Substitutions in a minibinder against a Bacillales contact-dependent growth inhibition immunity protein

Target, the immunity protein: MYPEFQYFLEAYCTQSIETEEVWDVIGQFKKNENPEVQRSLLAECQEILNHGDLAAAREMIQEHGYRQFSDEKTTNWLKHIVKKLQKERA

Starting binder, 80 residues: PSEEELDEKILKILLKIREKLKKFVQWVYKQIREKLAGLNPELVEKIRKIFREIKRRPFEIINYLIKKIKERIKKYKENN

Predicted complex (target, then binder):
């Protein structure tokens, strides 16, 4: 149910990348993708957090991002994505 | 050049290769998204699954090499 999150994972989170560098991965995404795609990813990440779909997000991260995250790390990762995507250059 | 200096040069090369590989993967998925969007969704999904498996091995190899080189460089600094 999260096609833009899947695309983000597949295209930008392709291997076991150091997780403290999520800002770099989101930065690349923002540079390369148009605002419509950026808004879609933001909406999906907010939906995951709001509905508590952390188990689904963890499974997607495992399958498409090749990483085993805890629920806490998944939550923190999604919050960083949301924060970075909401921080438009005003 | 010392063994440490050589390993640091190798690390820089490996990091550049990994960056190029990341850019290539991004380009491929962007092509799939943009140019294959009008095709049969089942065919597009098969293409994505095939590429997902193909890309896995190069990243496994490059990440393993980077990890090993970083461990050797760390040892040099600990022994100094």
């Amino acid at each position: 149910m999260y096609p833009e999150f899947q695309y983000f994972l597949e295209a930008y989170c392709t291997q076991s990348i150091e997780t403290e560098e999520v800002w770099d991965v989101i930065g690349q995404f923002k540079k390369n993708e148009n605002p419509e795609v950026q808004r879609s990813l933001l909406a999906e990440c907010q939906e995951i957090l709001n509905h508590g779909d952390l188990a689904a997000a963890r499974e997607m991260i495992q399958e498409h991002g090749y990483r085993q995250f805890s629920d806490e790390k998944t939550t923190n990762w999604l919050k960083h994505i949301v924060k970075k995507l909401q921080k438009e250059r005003a | 050049p010392s063994e440490e200096e050589l390993d640091e040069k190798i690390l820089k090369i490996l990091l550049k290769i990994r960056e190029k590989l990341k850019k290539f993967v991004q380009w491929v998925y962007k092509q799939i998204r943009e140019k294959l969007a009008g095709l049969n969704p089942e065919l597009v999904e098969k293409i994505r699954k095939i590429f997902r498996e193909i890309k896995r091995r190069p990243f496994e190899i490059i990440n393993y090499l980077i990890k090993k080189i970083k461990e050797r460089i760390k040892k040099y600094k600990e022994n100094n």

The site combined acidic target residues (E4, E10, E18, E63), target tyrosines (Y7, Y12, Y66) and a target loop running from T14 through E18. The binder faced it with two helices, the first presenting Q26, Y29 and R33, and the second R48, R52, K55 and F59, among others. Below, target residues are labelled as such, and all others belong to the binder. Nothing was measured: the structures were predicted, and every verdict on binding was inferred from them.

1. Y to H at position 29 and R to M at position 33, checked in silico against the starting design, looked like a large downgrade. Y29 had rested against target Y7, E10 and A11, while R33 had formed a salt bridge to target E4 and lain against target Y7 and V37. A smaller ring and a lost charge could each have hurt, but the mutant could not be placed reliably, so its contacts were unknown.

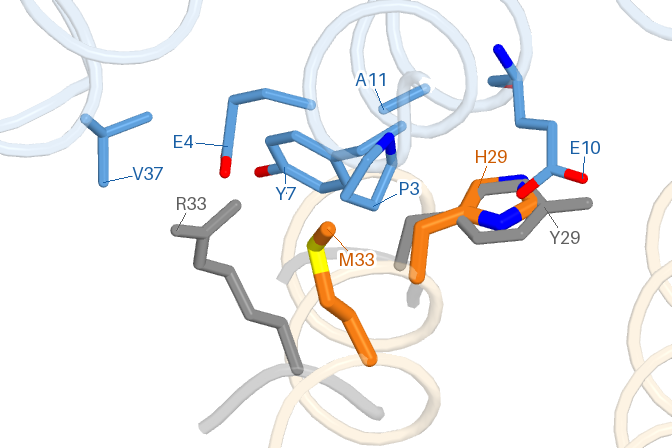
Y to H at position 29 and R to M at position 33, with old side chains gray, new ones orange, and target residues including E4, Y7 and E10 blue. The close-ups each come from a single predicted structure, whose polar contacts are dashed; only those that persist from model to model count as bonds in the text.

2. Q to L at position 26 and R to V at position 33 left the predicted hold far looser. Q26 had touched target Y12 and hydrogen bonded to target Q28 and N32. No trustworthy pose emerged, but leucine cannot make those bonds, and valine has neither the reach nor the charge to pair with target E4.

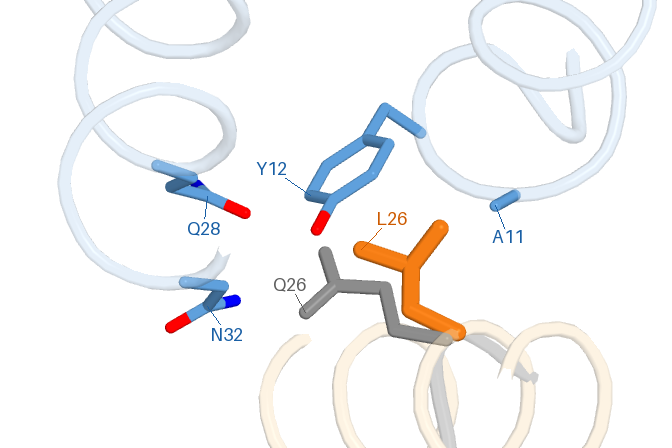
Q to L at position 26, laid onto the earlier pose, with target Y12, Q28 and N32.

3. Predicted binding under Y to W at position 29 and K to Y at position 55 was impaired. K55 had hydrogen bonded to the backbone of target E10 and leaned on target Y66. The bulkier rings may have fitted poorly around target E10, though the modelled arrangement was too uncertain to tell.

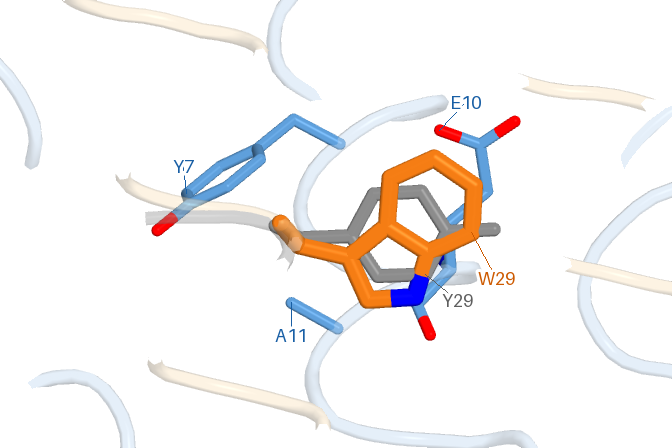
Y to W at position 29, with target Y7, E10 and A11.

4. Q to W at position 26 with R to N at position 52 came out of the calculation as a downgrade. R52 had made a salt bridge to target E63 and a hydrogen bond to target H64. Short, neutral asparagine probably could not replace it, and tryptophan lacks the amide of Q26. The mutant had no dependable placement.

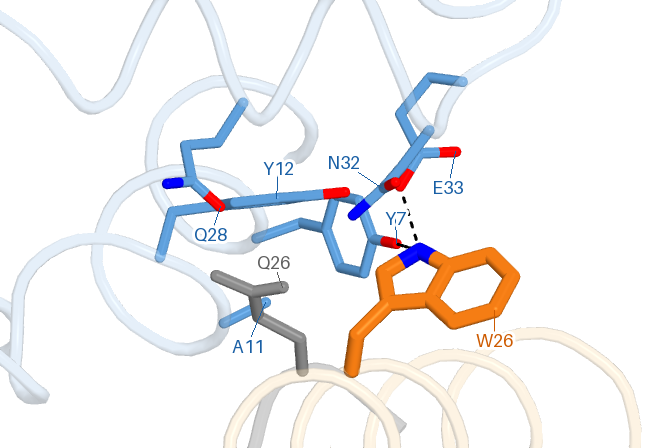
Q to W at position 26, with target residues including Y12, Q28 and N32.

5. R to W at position 52 and E to H at position 60 loosened the modelled grip. E60 had only grazed target Q15, so losing the charge pair between R52 and target E63 seemed the likelier cause. The pose was unresolved, and neither substitution was tested alone.

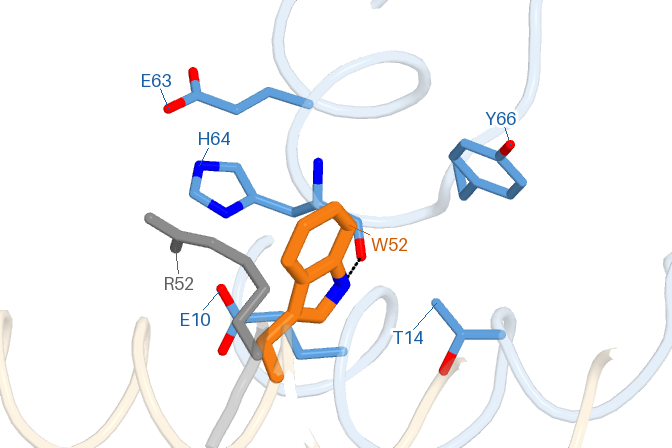
R to W at position 52, with target residues including E63, H64 and Y66.

6. With Y to L at position 29 and F to H at position 59, computed binding was severely impaired. F59 had covered target T14 and Q15. Removing a flat ring from one helix and making a ring on the other smaller and more polar plausibly weakened both patches, although no reliable complex was available to inspect.

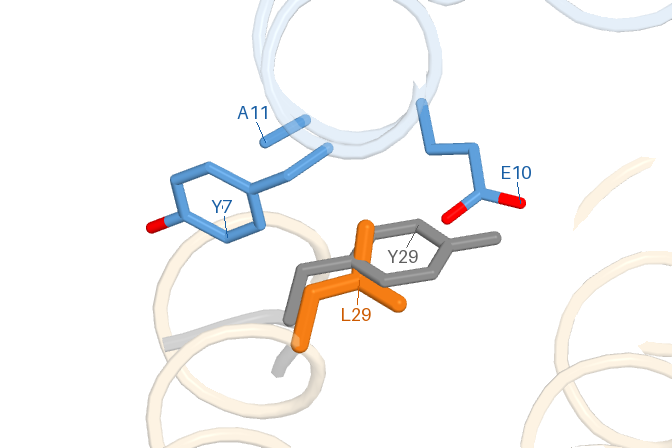
Y to L at position 29, with target Y7, E10 and A11.

7. R to D at position 18 and R to K at position 56 looked like a wash in silico. R18 had made no steady contact, and D18 only brushed target S16. K56 kept the contact with target Y66 and added target Q15, while Q26 lost its hydrogen bond to target Q28. The starting design remained the current lead.

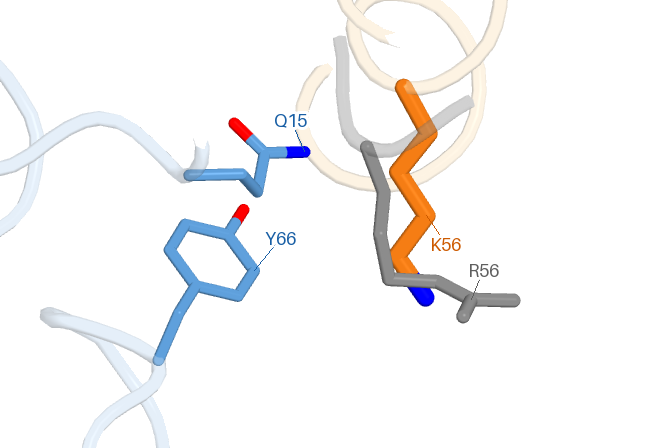
R to K at position 56, with target Q15 and Y66.

8. P to A at position 58 and K to L at position 67 tightened the predicted hold. The contacts did not explain it: neither position steadily touched the target before or after, and hydrogen bonds from Q26 to target Q28 and from K30 to the backbone of target N32 disappeared. Proline disrupts helices, so alanine may have steadied the second helix. Both substitutions were carried forward in the current lead.

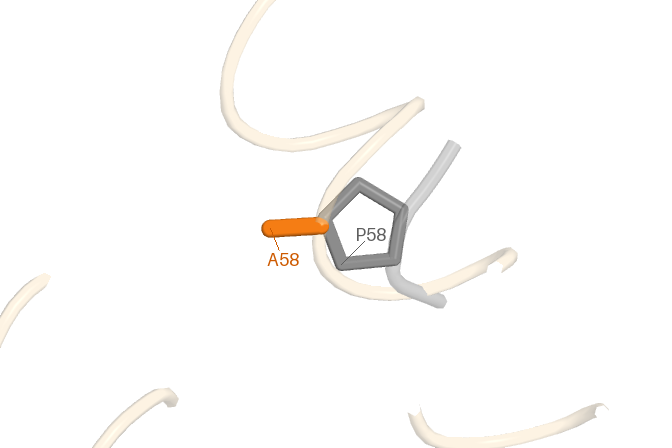
P to A at position 58, with no target residue near enough to draw.

9. Expected binding under R to K at position 48 and R to Y at position 52 was impaired. K48 retained the salt bridge that R48 had made to target E10. Y52 stayed against target Y66 and hydrogen bonded to target Q15, but gave up the salt bridge to target E63, which may have been the main cost. Elsewhere, Y29 lost contact with target Y7, and Q26 regained its bond to target Q28.

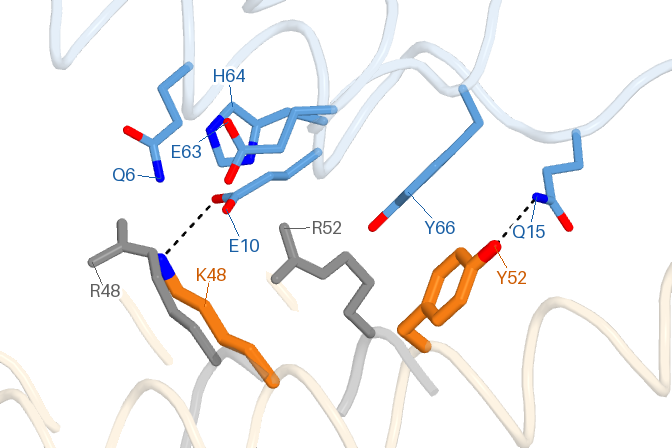
R to Y at position 52 and R to K at position 48, with target residues including E10, Q15, E63 and Y66.

10. K to T at position 55 and N to S at position 63 modelled as a downgrade. Where K55 had reached target Y66 and the backbone of target E10, T55 merely skimmed target T14. S63 lost the contact N63 had made with target S16. Both replacements were probably too short, and a new salt bridge from R52 to target E10 did not make up the difference.

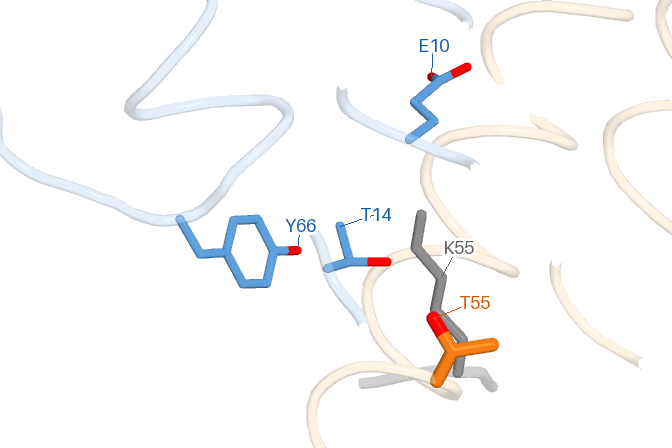
K to T at position 55, with target E10, T14 and Y66.

11. R to Q at position 18 and R to Y at position 52 left the computed hold far looser. In the current lead, R18 lay against target S16, and R52 engaged target E63 and Y66. This mutant could not be positioned with confidence. Tyrosine again removed the charge at 52, but the contacts could not explain why the drop was steeper than in mutant 9.

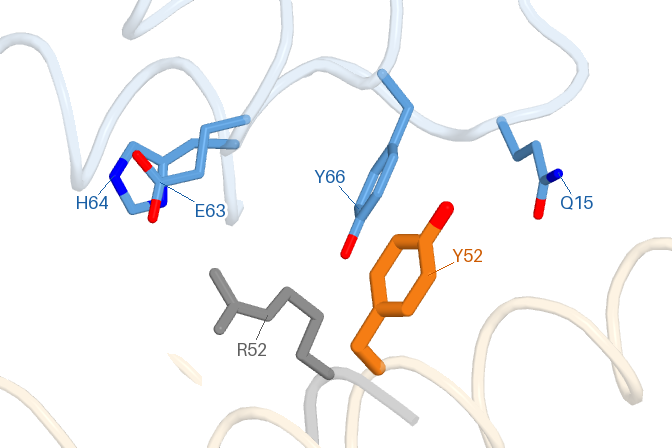
R to Y at position 52, with target Q15, E63, H64 and Y66.

12. With Y to H at position 29 and K to F at position 30, predicted binding was impaired. H29 kept the tyrosine's contacts with target Y7, E10 and A11, and even added a hydrogen bond to the backbone of target E10. Position 30 was marginal before and after. Histidine may have covered the patch less well, though a cost from F30 could not be excluded.

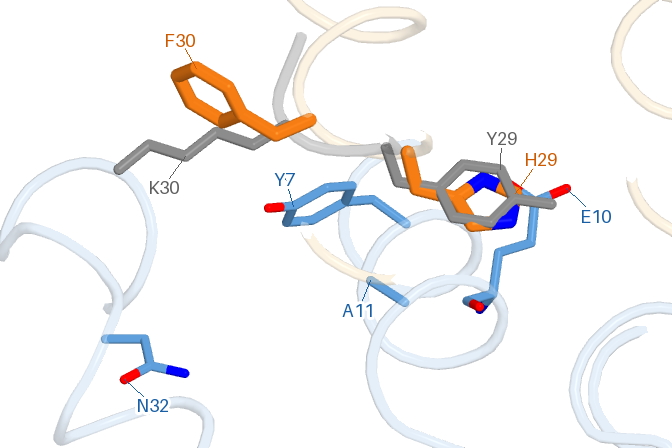
Y to H at position 29 and K to F at position 30, with target Y7, E10, A11 and N32.

13. K to S at position 55 and N to L at position 63, checked computationally, looked like a downgrade. Like threonine, serine lost the lysine's contacts with target E10 and Y66, again suggesting that length mattered at 55. L63 lay on target I17 instead of target S16. New salt bridges, from R18 to target E21 and from R52 to target E10, were not enough to compensate.

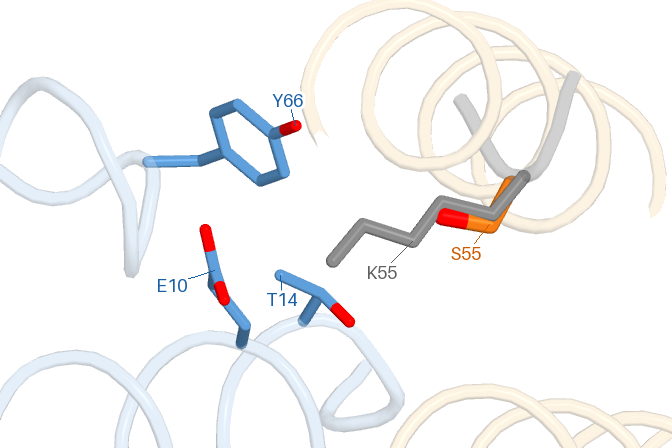
K to S at position 55, with target E10, T14 and Y66.

14. R to E at position 33 and R to L at position 52 made the expected grip much looser. The arginines had paired with target E4 and E63, respectively. No credible pose was found, but glutamate would be expected to repel target E4, and leucine offers target E63 no charge.

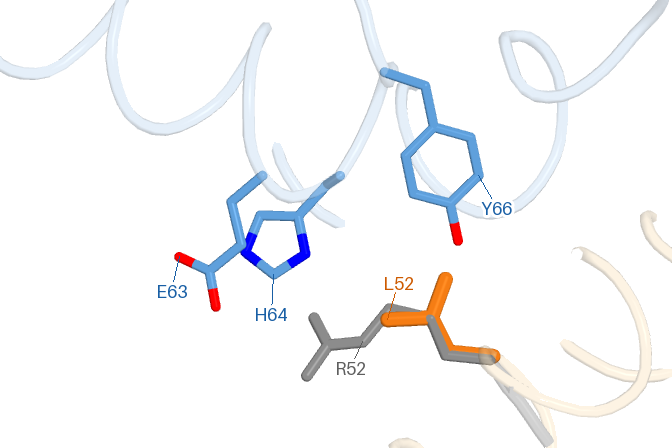
R to L at position 52, laid onto the earlier pose, with target E63, H64 and Y66.

15. Predicted binding under R to D at position 18 and K to R at position 70 was greatly improved. R18 had simply rested on target S16, whereas D18 hydrogen bonded to it and lay against target E18. R70 kept the lysine's salt bridge to target E18. L15 also gained contact with that glutamate, K22 bonded to its backbone, and V25 reached target A11, suggesting a snugger seat for the target loop. D18 had brought no evident gain in mutant 7, with a different partner and background, so it could not take sole credit. Both substitutions joined the current lead.

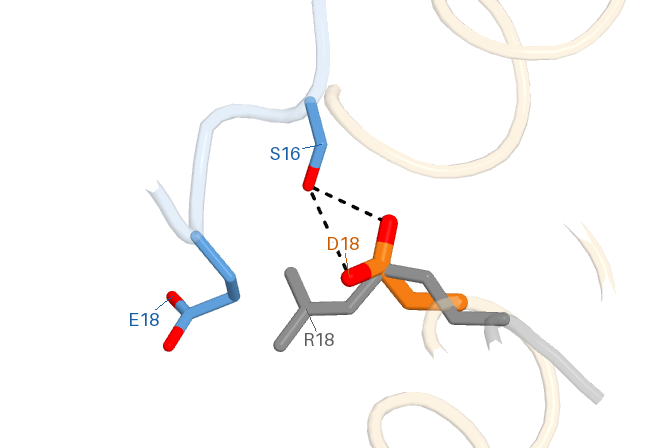
R to D at position 18, with target S16 and E18.

16. R to M at position 48 and K to N at position 55 looked like a large downgrade in silico. R48 had held the side chain of target E10, while K55 had held its backbone and touched target Q15 and Y66. Changing both probably released that glutamate, though the mutant's placement was too doubtful to confirm it.

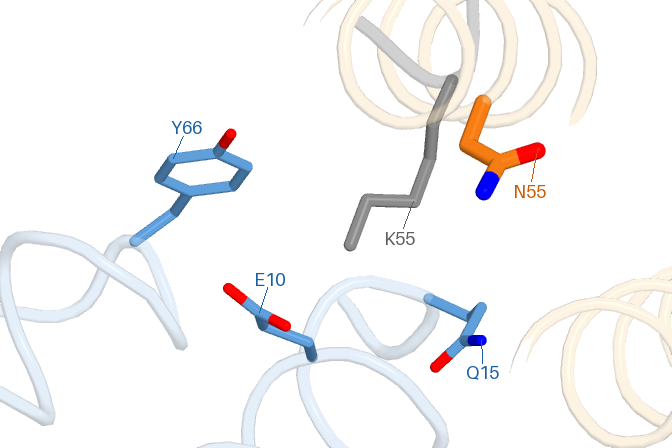
K to N at position 55, with target E10, Q15 and Y66.

17. R to V at position 48 and F to M at position 59 left the modelled hold far looser. V48 lost the salt bridge to target E10. F59 had spanned target T14, Q15 and S16, but M59 only grazed target Y66. The binder shifted, and L15, D18 and K22 all let go of target E18, so the charge, the ring or both had probably helped keep it in register.

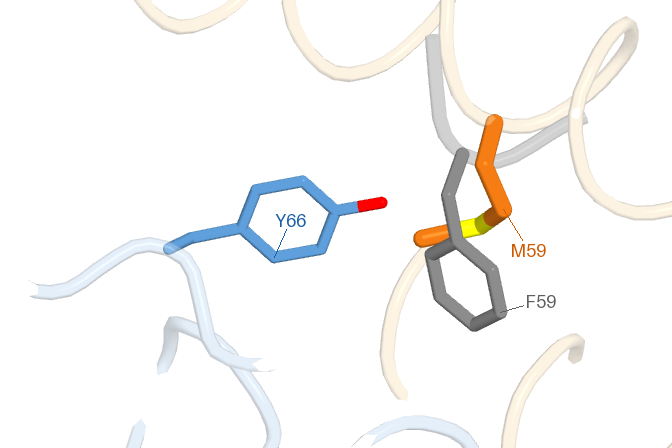
F to M at position 59, with the old binder laid onto the new pose beside target Y66.

18. With R to M at position 48 and R to Q at position 70, computed binding was impaired. Their salt bridges to target E10 and E18 vanished, leaving only glancing contacts, and L15 and D18 lost contacts with the target loop. Y29 and R52 made new bonds to target E10. Those bonds and the retained K55 may explain why the fall was milder than in mutant 16.

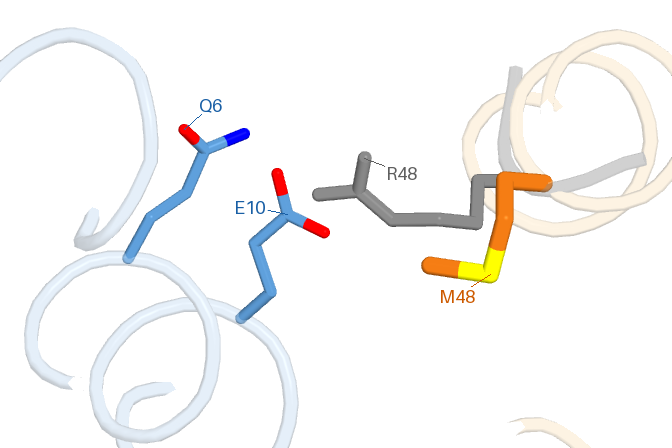
R to M at position 48, with target Q6 and E10.

The best design overall was mutant 15, which carried R to D at position 18, P to A at position 58, K to L at position 67 and K to R at position 70. It was predicted to bind far better than the start, with a confidently modelled interface in which N63, I66 and L67 all lay against target I17.

Final sequence: PSEEELDEKILKILLKIDEKLKKFVQWVYKQIREKLAGLNPELVEKIRKIFREIKRRAFEIINYLILKIRERIKKYKENN

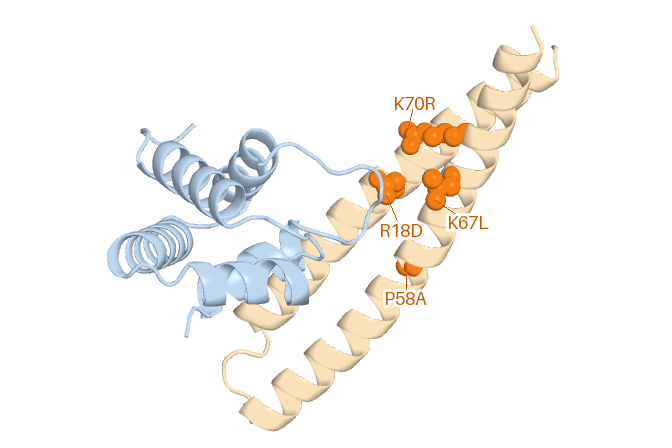
The final complex, with the target pale blue, the binder pale orange and side chains that differ from the start as orange spheres.

For this target, the predictions favored long, positive side chains facing the glutamates: R33 for target E4, R48 for target E10, R52 for target E63 and R70 for target E18, with K55 reaching the backbone of target E10. They also favored tyrosine at 29 over target Y7 and A11, phenylalanine at 59 over target T14 to S16, and an amide at 26 for target Q28 and N32. Along the target loop, the preferred combination had a short hydrogen bond acceptor at 18, asparagine at 63 and hydrophobic residues beside target I17, with the proline at 58 removed.

The predictions disfavored neutralizing or reversing those positive charges, shortening K55, and replacing the rings at 29 and 59, even when new contacts appeared elsewhere. Since every mutant carried paired substitutions, these preferences for individual positions remained inferences.